# Shaping an antibody Fv against a lipoyl-binding domain

The target was a lipoyl-binding domain-containing protein from Bacteroidota.

Target sequence: MKYDILVTEQGEYKTTFSRKYLIRKNYAPLNIKNVISAIPGTIIKLNIALKDEVAEGDVLLELDAMKMHNKILAPMSGIIKSIHVTEGVRVPKNFLMVEFE

Starting Fv, with the heavy chain (HC) and light chain (LC) each numbered sequentially: VH: QVQLKQSGAELVRPGASVKLSCKASGYTFTDFDINWLKKRPGQGLEWIARITPETGFIYYNENFKDKATLTAEKSSSNVYMQLSSLTSEDSAVYFCARRIYDDDDYWESRMDVWGTGTTVTVSS VL: DIVMTQSQKFMSTSGGDRVSITCKTSQNVYDSVAWFQQKPGQSPKLLIYSASNRHTGVSDRFTGSGSGTEFIFTISYAQSEDLADYFCHQDFLLPQTFGAGTKLELK

Predicted complex (target, then binder):
């Protein structure tokens, strides 16, 4: 699988990512315009279309993983530039799913 | 040790409903999903739906959403599939199958254990 | 839906030979392909998952390869107990779909 990977993370010590993993990564500016899968799963619902205007906290999509539905929220207000997933597709960890303008 | 035991053969009339069962044993029932599948002679398997017993969430194949209804009963480690409005095209062997994945890589999922199958015959 | 095509409906073996079965997909499924064996009156048995990973307890005579849209399942030394139906499966894109199967028969 080929994709650009940007690591964004907040709430690091309360999530699935280990503290040691987060500390060891090279620092890079967070790119909140890139919505990346934190865990593998299946896209069970896609709530957005290209050029939609969304508000921070809107549900962009739902990911079925780890015996639960994970609602993936907009990290910012803005306009949807690109969508790299469709409903029903399985995505690996660290997959670029959605880009903001 | 891990087993999925399915209910016995069903002979049913057109227009009726039938409820098939799949009892899990040998593992923690809520740890993994259960798929239901249909096999007719001369055709490949068809995936009907997947249920997550922990949450009760179900993803249906669109072709079966008006035909099949899945439920799970945590207390008995059972998954059920009800087939409604039966026709001759519903005559088939129906399997349940467990979907597992590795704890450290949920990407590598597979259906490792299959039930014994339940034959449903819809008589005209 | 992703179409899984096994162009060989039947394959023949005289025993001890190498048998290869091809599965083609209508779109990229990466490595999300499994191979199953099913004998008459039995449930399917998982042999290969994630294109090339052998399931626990499966003989090393069974191997899988491929990625993307073309997958190959191989039996290195076919034996009488290998006479069965073999089919591929993808779970990359719901609905999950299966090949129609390839029946391995005695020459």
């Amino acid at each position: 699988m080929k994709y650009d990977i940007l690591v964004t993370e907040q709430g690091e010590y309360k999530t699935t990512f280990s503290r040691k993993y987060l500390i060891r990564k090279n620092y890079a500016p967070l790119n909140i315009k890139n919505v990346i899968s934190a865990i593998p799963g299946t896209i069970i619902k896609l709530n957005i279309a290209l050029k939609d205007e969304v508000a921070e906290g809107d549900v962009l999509l739902e990911l079925d993983a780890m015996k639960m539905h994970n609602k993936i929220l907009a990290p910012m207000s803005g306009i949807i530039k690109s969508i790299h997933v469709t409903e029903g597709v399985r995505v690996p960890k660290n997959f670029l799913m959605v880009e903001f303008e | 040790q891990v087993q999925l035991k399915q209910s016995g053969a069903e002979l049913v009339r057109p227009g009726a409903s039938v409820k098939l069962s799949c009892k899990a044993s040998g593992y923690t029932f809520t740890d993994f999903d259960i798929n239901w599948l249909k096999k007719r002679p001369g055709q490949g398997l068809e995936w009907i739906a997947r249920i997550t017993p922990e949450t009760g969430f179900i993803y249906y194949n669109e072709n079966f959403k008006d035909k099949a209804t899945l439920t799970a009963e945590k207390s008995s480690s059972n998954v059920y599939m009800q087939l409604s409005s039966l026709t001759s095209e519903d005559s088939a062997v129906y399997f349940c199958a467990r979907r597992i994945y590795d704890d450290d890589d949920y990407w590598e999922s597979r259906m490792d254990v299959w039930g014994t199958g339940t034959t449903v015959t819809v008589s005209s | 839906d992703i179409v899984m095509t096994q162009s060989q409906k039947f394959m023949s073996t005289s025993g001890g030979d190498r048998v290869s079965i091809t599965c083609k997909t209508s779109q990229n499924v990466y490595d999300s392909v499994a191979w199953f064996q099913q004998k008459p009156g039995q449930s399917p048995k998982l042999l290969i998952y994630s294109a090339s990973n052998r399931h626990t307890g499966v003989s090393d005579r069974f191997t899988g390869s491929g990625s993307g849209t073309e997958f190959i399942f191989t039996i290195s030394y076919a034996q009488s107990e290998d006479l069965a139906d073999y089919f591929c499966h993808q779970d990359f894109l719901l609905p999950q779909t299966f090949g129609a199967g390839t029946k391995l028969e005695l020459k």

All structures and outcomes here were predicted by computer, and none was tested by experiment.

## HC CDR2 and the surface around target I44

The first mutant combined HC F57D and HC Y59G. Both original rings lay against target I44, and HC F57 also touched target H69. As a variant of the starting design, it was predicted to be a far weaker binder. Its position on the target could not be modelled reliably, but trading two aromatic rings for a carboxylate and a glycine probably removed the nonpolar cover of target I44.

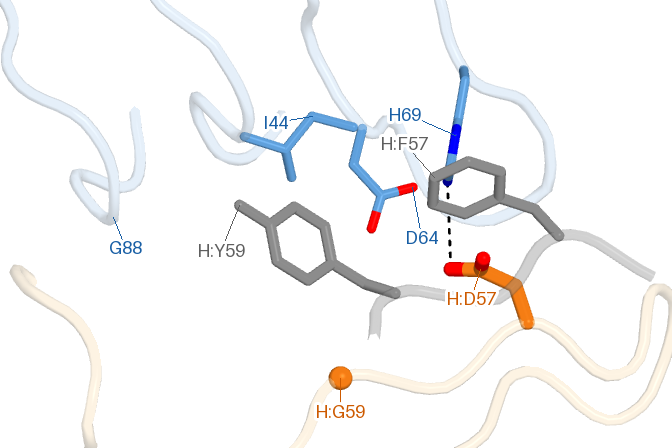
HC F57D and HC Y59G with target I44, D64, H69 and G88, showing old side chains in gray, new ones in orange and target residues in blue. Dashes in these pictures mark polar contacts in a single prediction; the description keeps to bonds found in a majority of the models.

The next mutant paired HC F57R, again replacing the ring on target I44 and H69, with LC L93K, replacing a leucine on target G88 and V89. For this binder, the pair was predicted to hinder binding, and the starting design remained the running best. Again no dependable arrangement emerged. Both changes put charge where hydrophobic side chains had packed, so either could have been responsible.

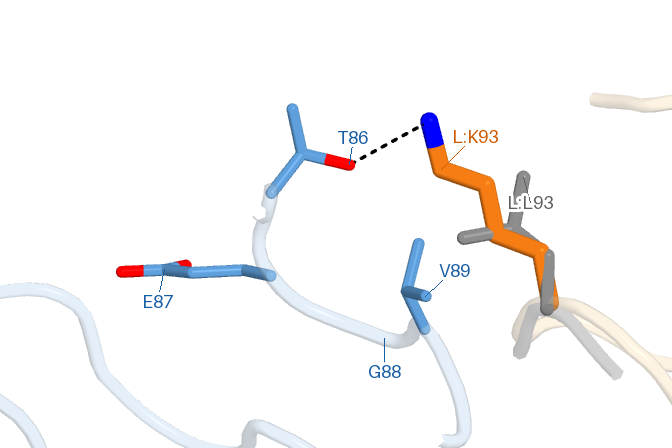
LC L93K with target T86, E87, G88 and V89.

## The loops facing target M66 and R90

HC Y106L replaced a CDR3 tyrosine resting on target P40 and M66, while LC S32L replaced a CDR1 serine hydrogen-bonded to target R90. Their predicted effect on binding, judged against the running best, was an improvement, and both were carried forward.

The Fv shifted. HC L106 packed against target A65 and M66 and made a backbone hydrogen bond to target R90, while LC L32 leaned on that same arginine. Arginine offers a hydrocarbon stem as well as a charged tip, which may explain why leucine suited it. Neither change could be credited alone.

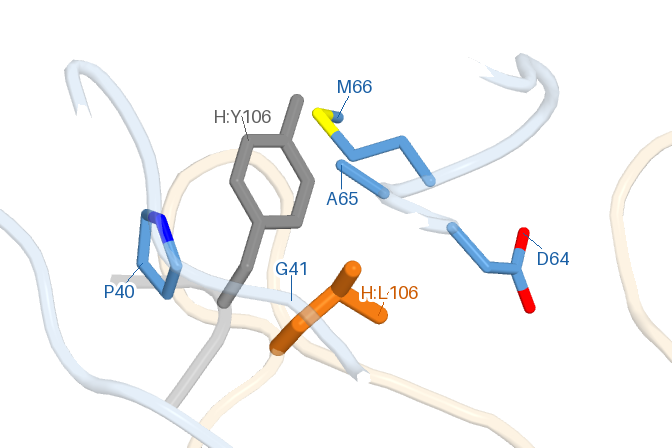
HC Y106L with target P40, G41, D64, A65 and M66.

HC D33P came with HC E108P. The aspartate had sat near another negative charge, target D64, and the glutamate had only grazed target R90. The outcome was a predicted gain in binding, and this mutant became the running best. The Fv moved again, with HC P33 just brushing target M66 and HC P108 making no lasting contact. Relief of charge repulsion was a plausible cause, although the prolines might also have stiffened their loops in a useful shape.

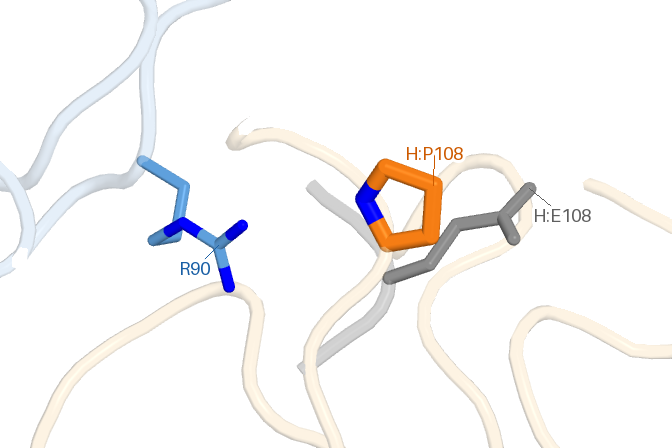
HC E108P with target R90.

## The heavy chain near target D64, K67 and R90

HC T52Q altered a threonine packed against target K67. Its partner, LC L94Q, altered a leucine that touched target T42 and G88 and shared a backbone hydrogen bond with the latter. This variant was modelled as a weaker binder than the running best and was dropped.

HC Q52 hydrogen-bonded to target D64 and the backbone of target M66, while HC F57 and HC Y59 gained contacts with target D64 and G88, respectively. LC Q94 held on to target G88 but lost target T42. Polar groups must shed water to enter an interface, and the new hydrogen bonds may not have repaid that cost and the lost packing.

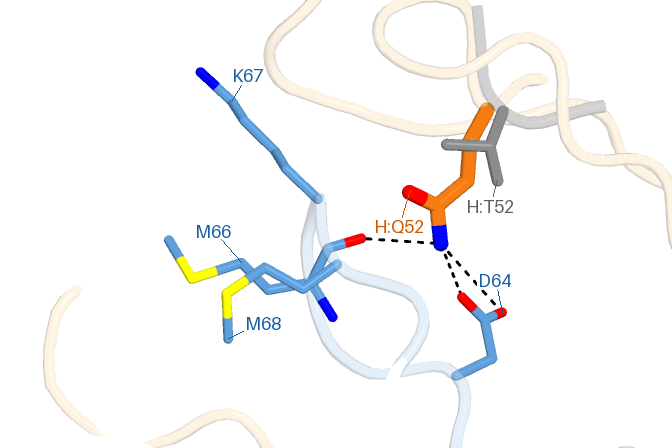
HC T52Q with target D64, M66, K67 and M68.

HC R50Y replaced an arginine that formed a salt bridge with target D64, and HC D103E lengthened a side chain with no regular target contact. Together they were predicted to help binding, and both joined the running best.

In the shifted complex, HC Y50 hydrogen-bonded to target D64, and HC Y59 gained a hydrogen bond to target E87. HC E103 still had no steady partner, making the tyrosine the likelier contributor, though it was not tested alone. It may have satisfied the target carboxylate without the cost of burying a second charge.

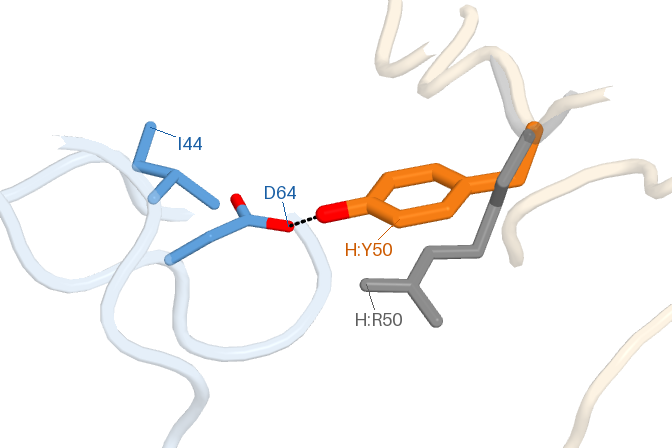
HC R50Y with target I44 and D64, the earlier binder superimposed on the new pose.

HC F32H was tried with HC R99L. The phenylalanine had no consistent target contact, and the arginine lay near the like charge of target R90. The computed effect on binding was neutral, so the running best stood. Neither new residue engaged the target steadily. Removing the apparent repulsion brought no evident benefit, perhaps because it was mild or because the other change offset it.

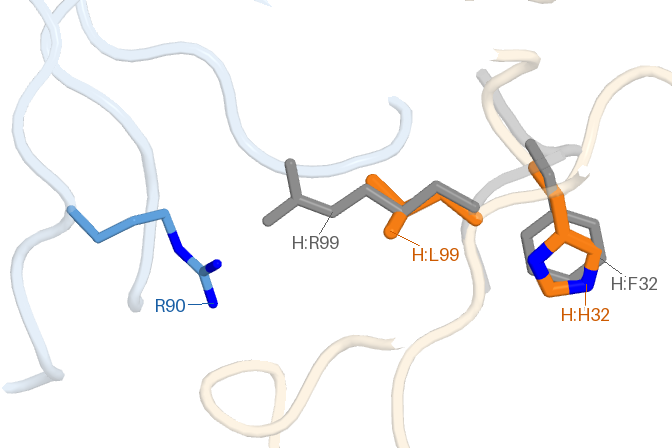
HC R99L and HC F32H with target R90.

## LC CDR3 and the target strand from G88 to R90

LC F92L and LC L94I changed two residues whose backbones hydrogen-bonded to a target strand, at R90 and G88, respectively. LC F92 also packed against target V89 and R90, and LC L94 against target T42 and G88. The outcome was a predicted loss of binding.

Both backbone bonds survived, but LC L92 no longer packed against target R90, nor LC I94 against target T42. Also lost were the contact of LC L32 with target R90, the bond from HC Y59 to target E87, and a salt bridge that the running best made between HC D105 and target R19. Side-chain shape seemed to matter here, beyond simple hydrophobicity.

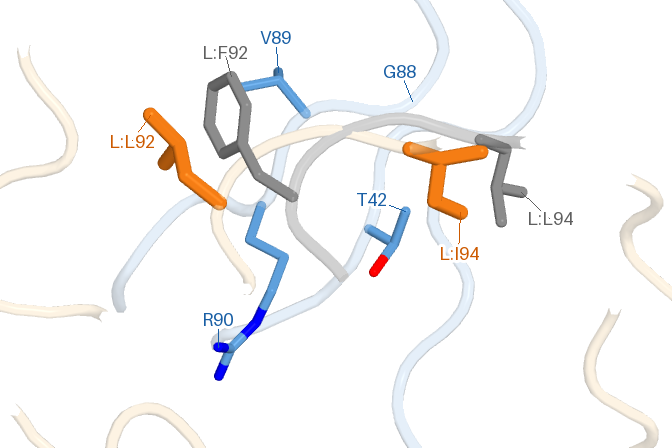
LC F92L and LC L94I with target T42, G88, V89 and R90.

HC Y50R restored arginine in place of the tyrosine bonded to target D64, and LC L94F enlarged the leucine on target T42 and G88. This variant of the running best was predicted to be a much weaker binder. HC R50 regained its salt bridge and LC F94 kept the leucine's contacts, but the heavy chain's links to target E87 and R19 disappeared. A locally attractive salt bridge apparently did not ensure a good overall fit.

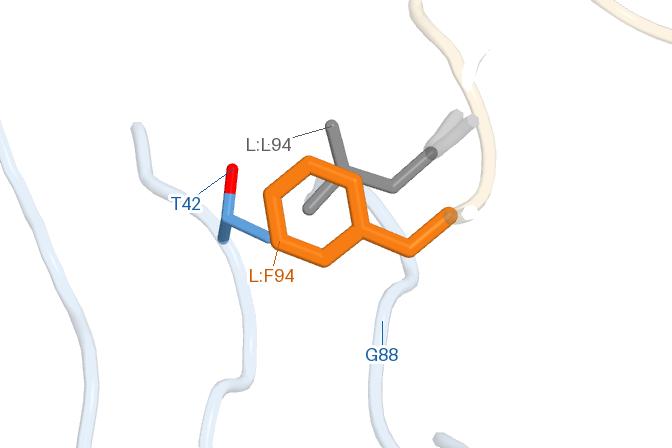
LC L94F with target T42 and G88.

LC L94F, at the same site on target T42 and G88, was next paired with HC R99L, which removed the positive charge near target R90. For this binder, the combination was expected to hinder binding.

LC F94 added a contact with target R90, and target M66 met HC T52 and, faintly, HC L99. The links to target E87 and R19 were again lost. Since HC R99L had been part of a neutral mutant, suspicion fell on the bulkier ring. The larger loss when that ring accompanied HC Y50R also supported tyrosine at HC 50.

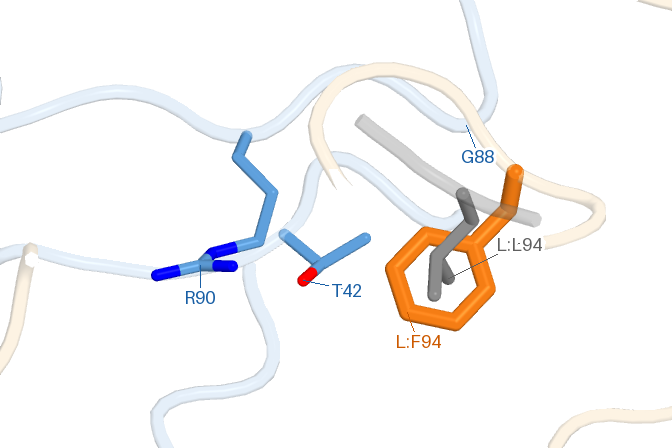
LC L94F with target T42, G88 and R90.

LC F92Y added a hydroxyl to the ring on target V89 and R90, and LC L93E put an acid in place of the leucine on target G88 and V89. The predicted effect, judged against the running best, was a reduction in binding. Both new side chains packed only against target V89, although the backbone bond to target R90 held. The salt bridge to target R19 was lost. As with LC L93K, added polarity seemed ill suited to this stretch of strand.

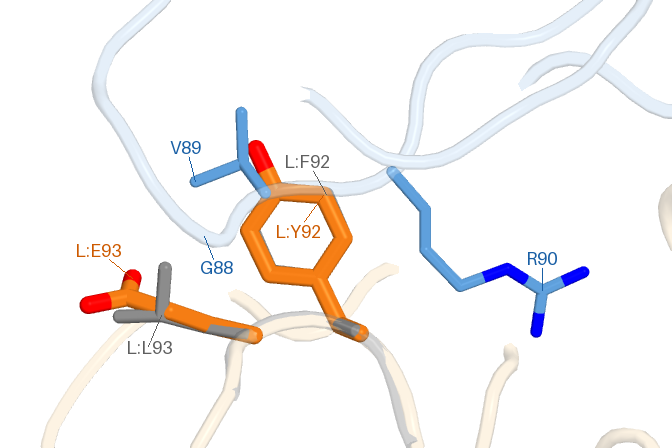
LC F92Y and LC L93E with target G88, V89 and R90, the earlier binder superimposed on the new pose.

LC L32N and LC F92W changed two side chains lying against target R90, the second also touching target V89. The outcome was a large predicted loss of binding.

The Fv shifted, LC N32 had no stable contact, and LC W92 kept target V89 but lacked the backbone bond to target R90. HC W107 lost its own backbone bond to that arginine, and the bridge to target R19 broke, although HC T55 gained target K67. A larger ring and a more polar neighbor probably disrupted the fit around target R90.

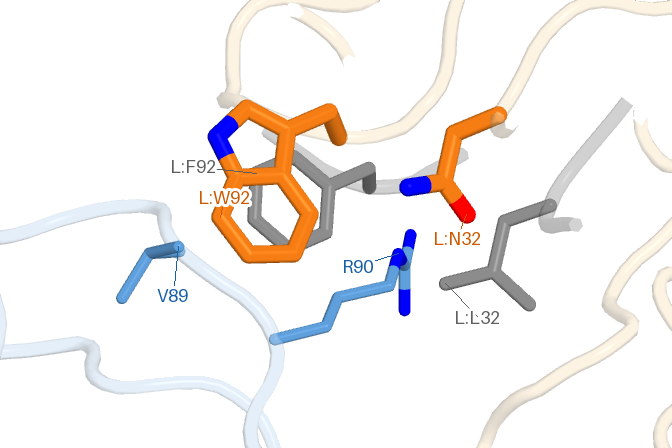
LC F92W and LC L32N with target V89 and R90.

## Around the basic target residues K67, R19 and R90

HC T52E replaced the threonine on target K67, and HC D105Q neutralized the aspartate paired with target R19. This mutant was modelled as a far weaker binder than the running best. HC E52 lay near the like charge of target D64, HC Q105 had no steady partner, and HC L106 moved from target P40 to P92 as the complex shifted. Adding a repulsion while removing an attraction was the likely explanation.

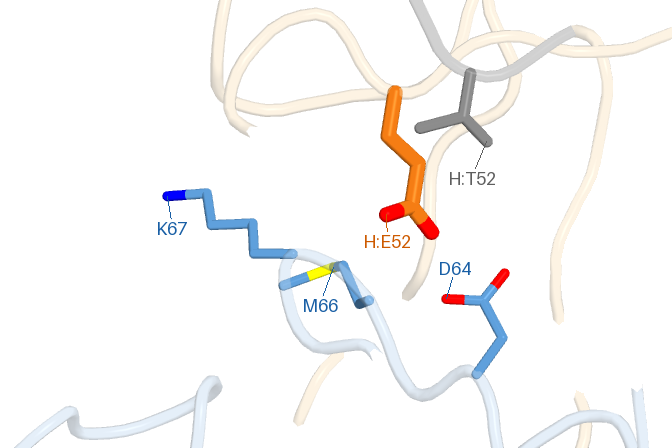
HC T52E with target D64, M66 and K67.

HC T30R and HC T52D changed two threonines at target K67, the first only skimming it and the second packed against it. The pair was predicted to hinder binding. HC R30 found no lasting contact, HC D52 sat close to target D64, and the bridge to target R19 was lost. Repulsion could explain both acids at HC 52, but the earlier glutamine mutant suggested that threonine's compact shape might matter too.

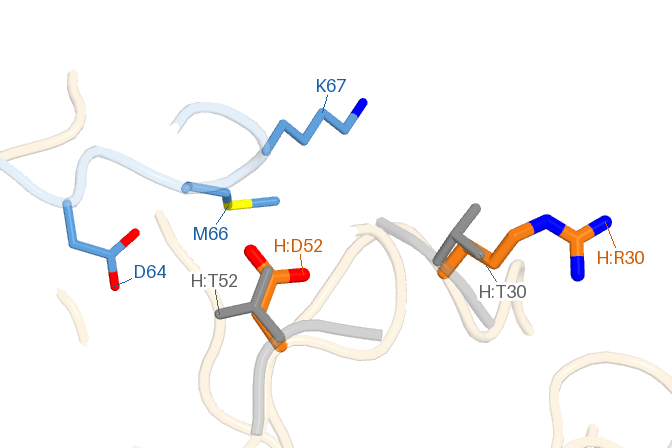
HC T52D and HC T30R with target D64, M66 and K67.

HC T55K replaced another threonine at the fringe of target K67, while LC L32P replaced the leucine on target R90. The computed effect, relative to the running best, was a reduction in binding. HC K55 made no steady contact, LC P32 scarcely reached the arginine, and the bridge to target R19 was absent. Lost packing probably contributed, though a cost from the lysine could not be excluded.

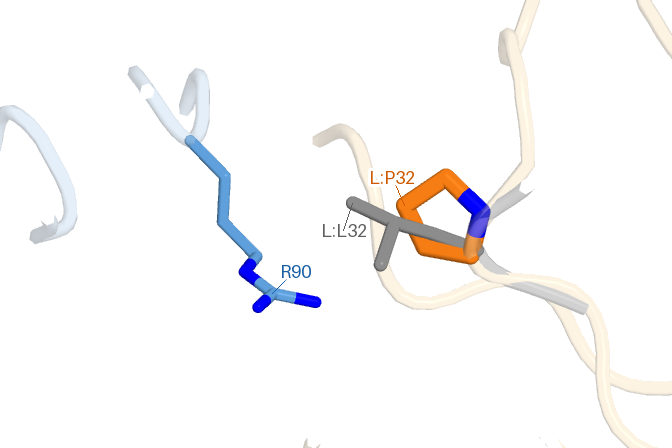
LC L32P with target R90.

HC S109P changed a serine that lightly touched target R90, and LC L32V shortened the leucine packed against it. The outcome was a large loss of predicted binding.

Neither new residue held a target contact. The Fv shifted and gained packing at target M66, K67 and G88, but lost the hydrogen bonds from HC Y59 to target E87 and from HC W107 to target R90. Like serine, asparagine and proline, valine may have lacked leucine's nonpolar reach at LC 32, and the new proline may also have distorted HC CDR3.

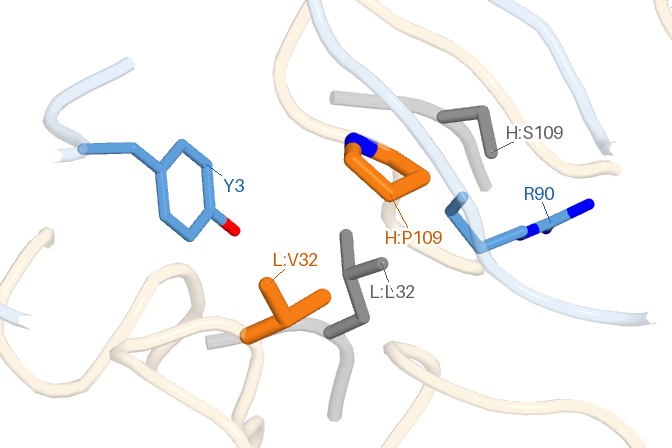
LC L32V and HC S109P with target Y3 and R90.

## The whole interface

The overall best design carried HC D33P, R50Y, D103E, Y106L and E108P, together with LC S32L. It was predicted to bind far better than the starting Fv, and its interface was modelled with confidence.

Final sequence: VH: QVQLKQSGAELVRPGASVKLSCKASGYTFTDFPINWLKKRPGQGLEWIAYITPETGFIYYNENFKDKATLTAEKSSSNVYMQLSSLTSEDSAVYFCARRIYDEDDLWPSRMDVWGTGTTVTVSS VL: DIVMTQSQKFMSTSGGDRVSITCKTSQNVYDLVAWFQQKPGQSPKLLIYSASNRHTGVSDRFTGSGSGTEFIFTISYAQSEDLADYFCHQDFLLPQTFGAGTKLELK

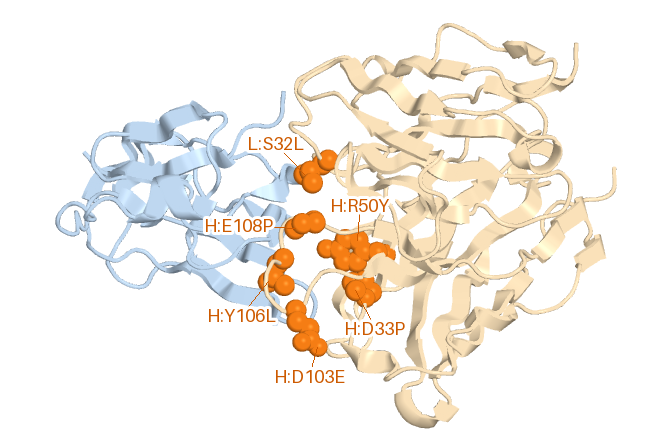
The final complex, with the target in pale blue, the binder in pale orange and side chains that differ from the start as orange spheres.

Because changes came in pairs, preferences at single positions remained inferences. The predictions favored a binder that followed the target strand from G88 to R90, with backbone hydrogen bonds from LC F92 and LC L94 and the nonpolar LC L93 between them. They favored enclosing target R90 with LC L32, LC F92, HC W107 and a salt bridge from LC D91. An acid at HC 105 paired with target R19, a link missing from many mutants predicted to bind less well.

Elsewhere, the predictions favored aromatic rings at HC 57 and HC 59 over target I44, with HC Y59 also bonding to target E87, and leucine at HC 106 against target P40 and M66. Target D64 was best met by a neutral hydrogen-bond donor, HC Y50, and target K67 by the compact HC T52 and the acidic HC D31. They argued against acids near target D64, charges at HC 57 or LC 93, shorter nonpolar reach at LC 32, and even modest changes of shape at LC 92 and LC 94.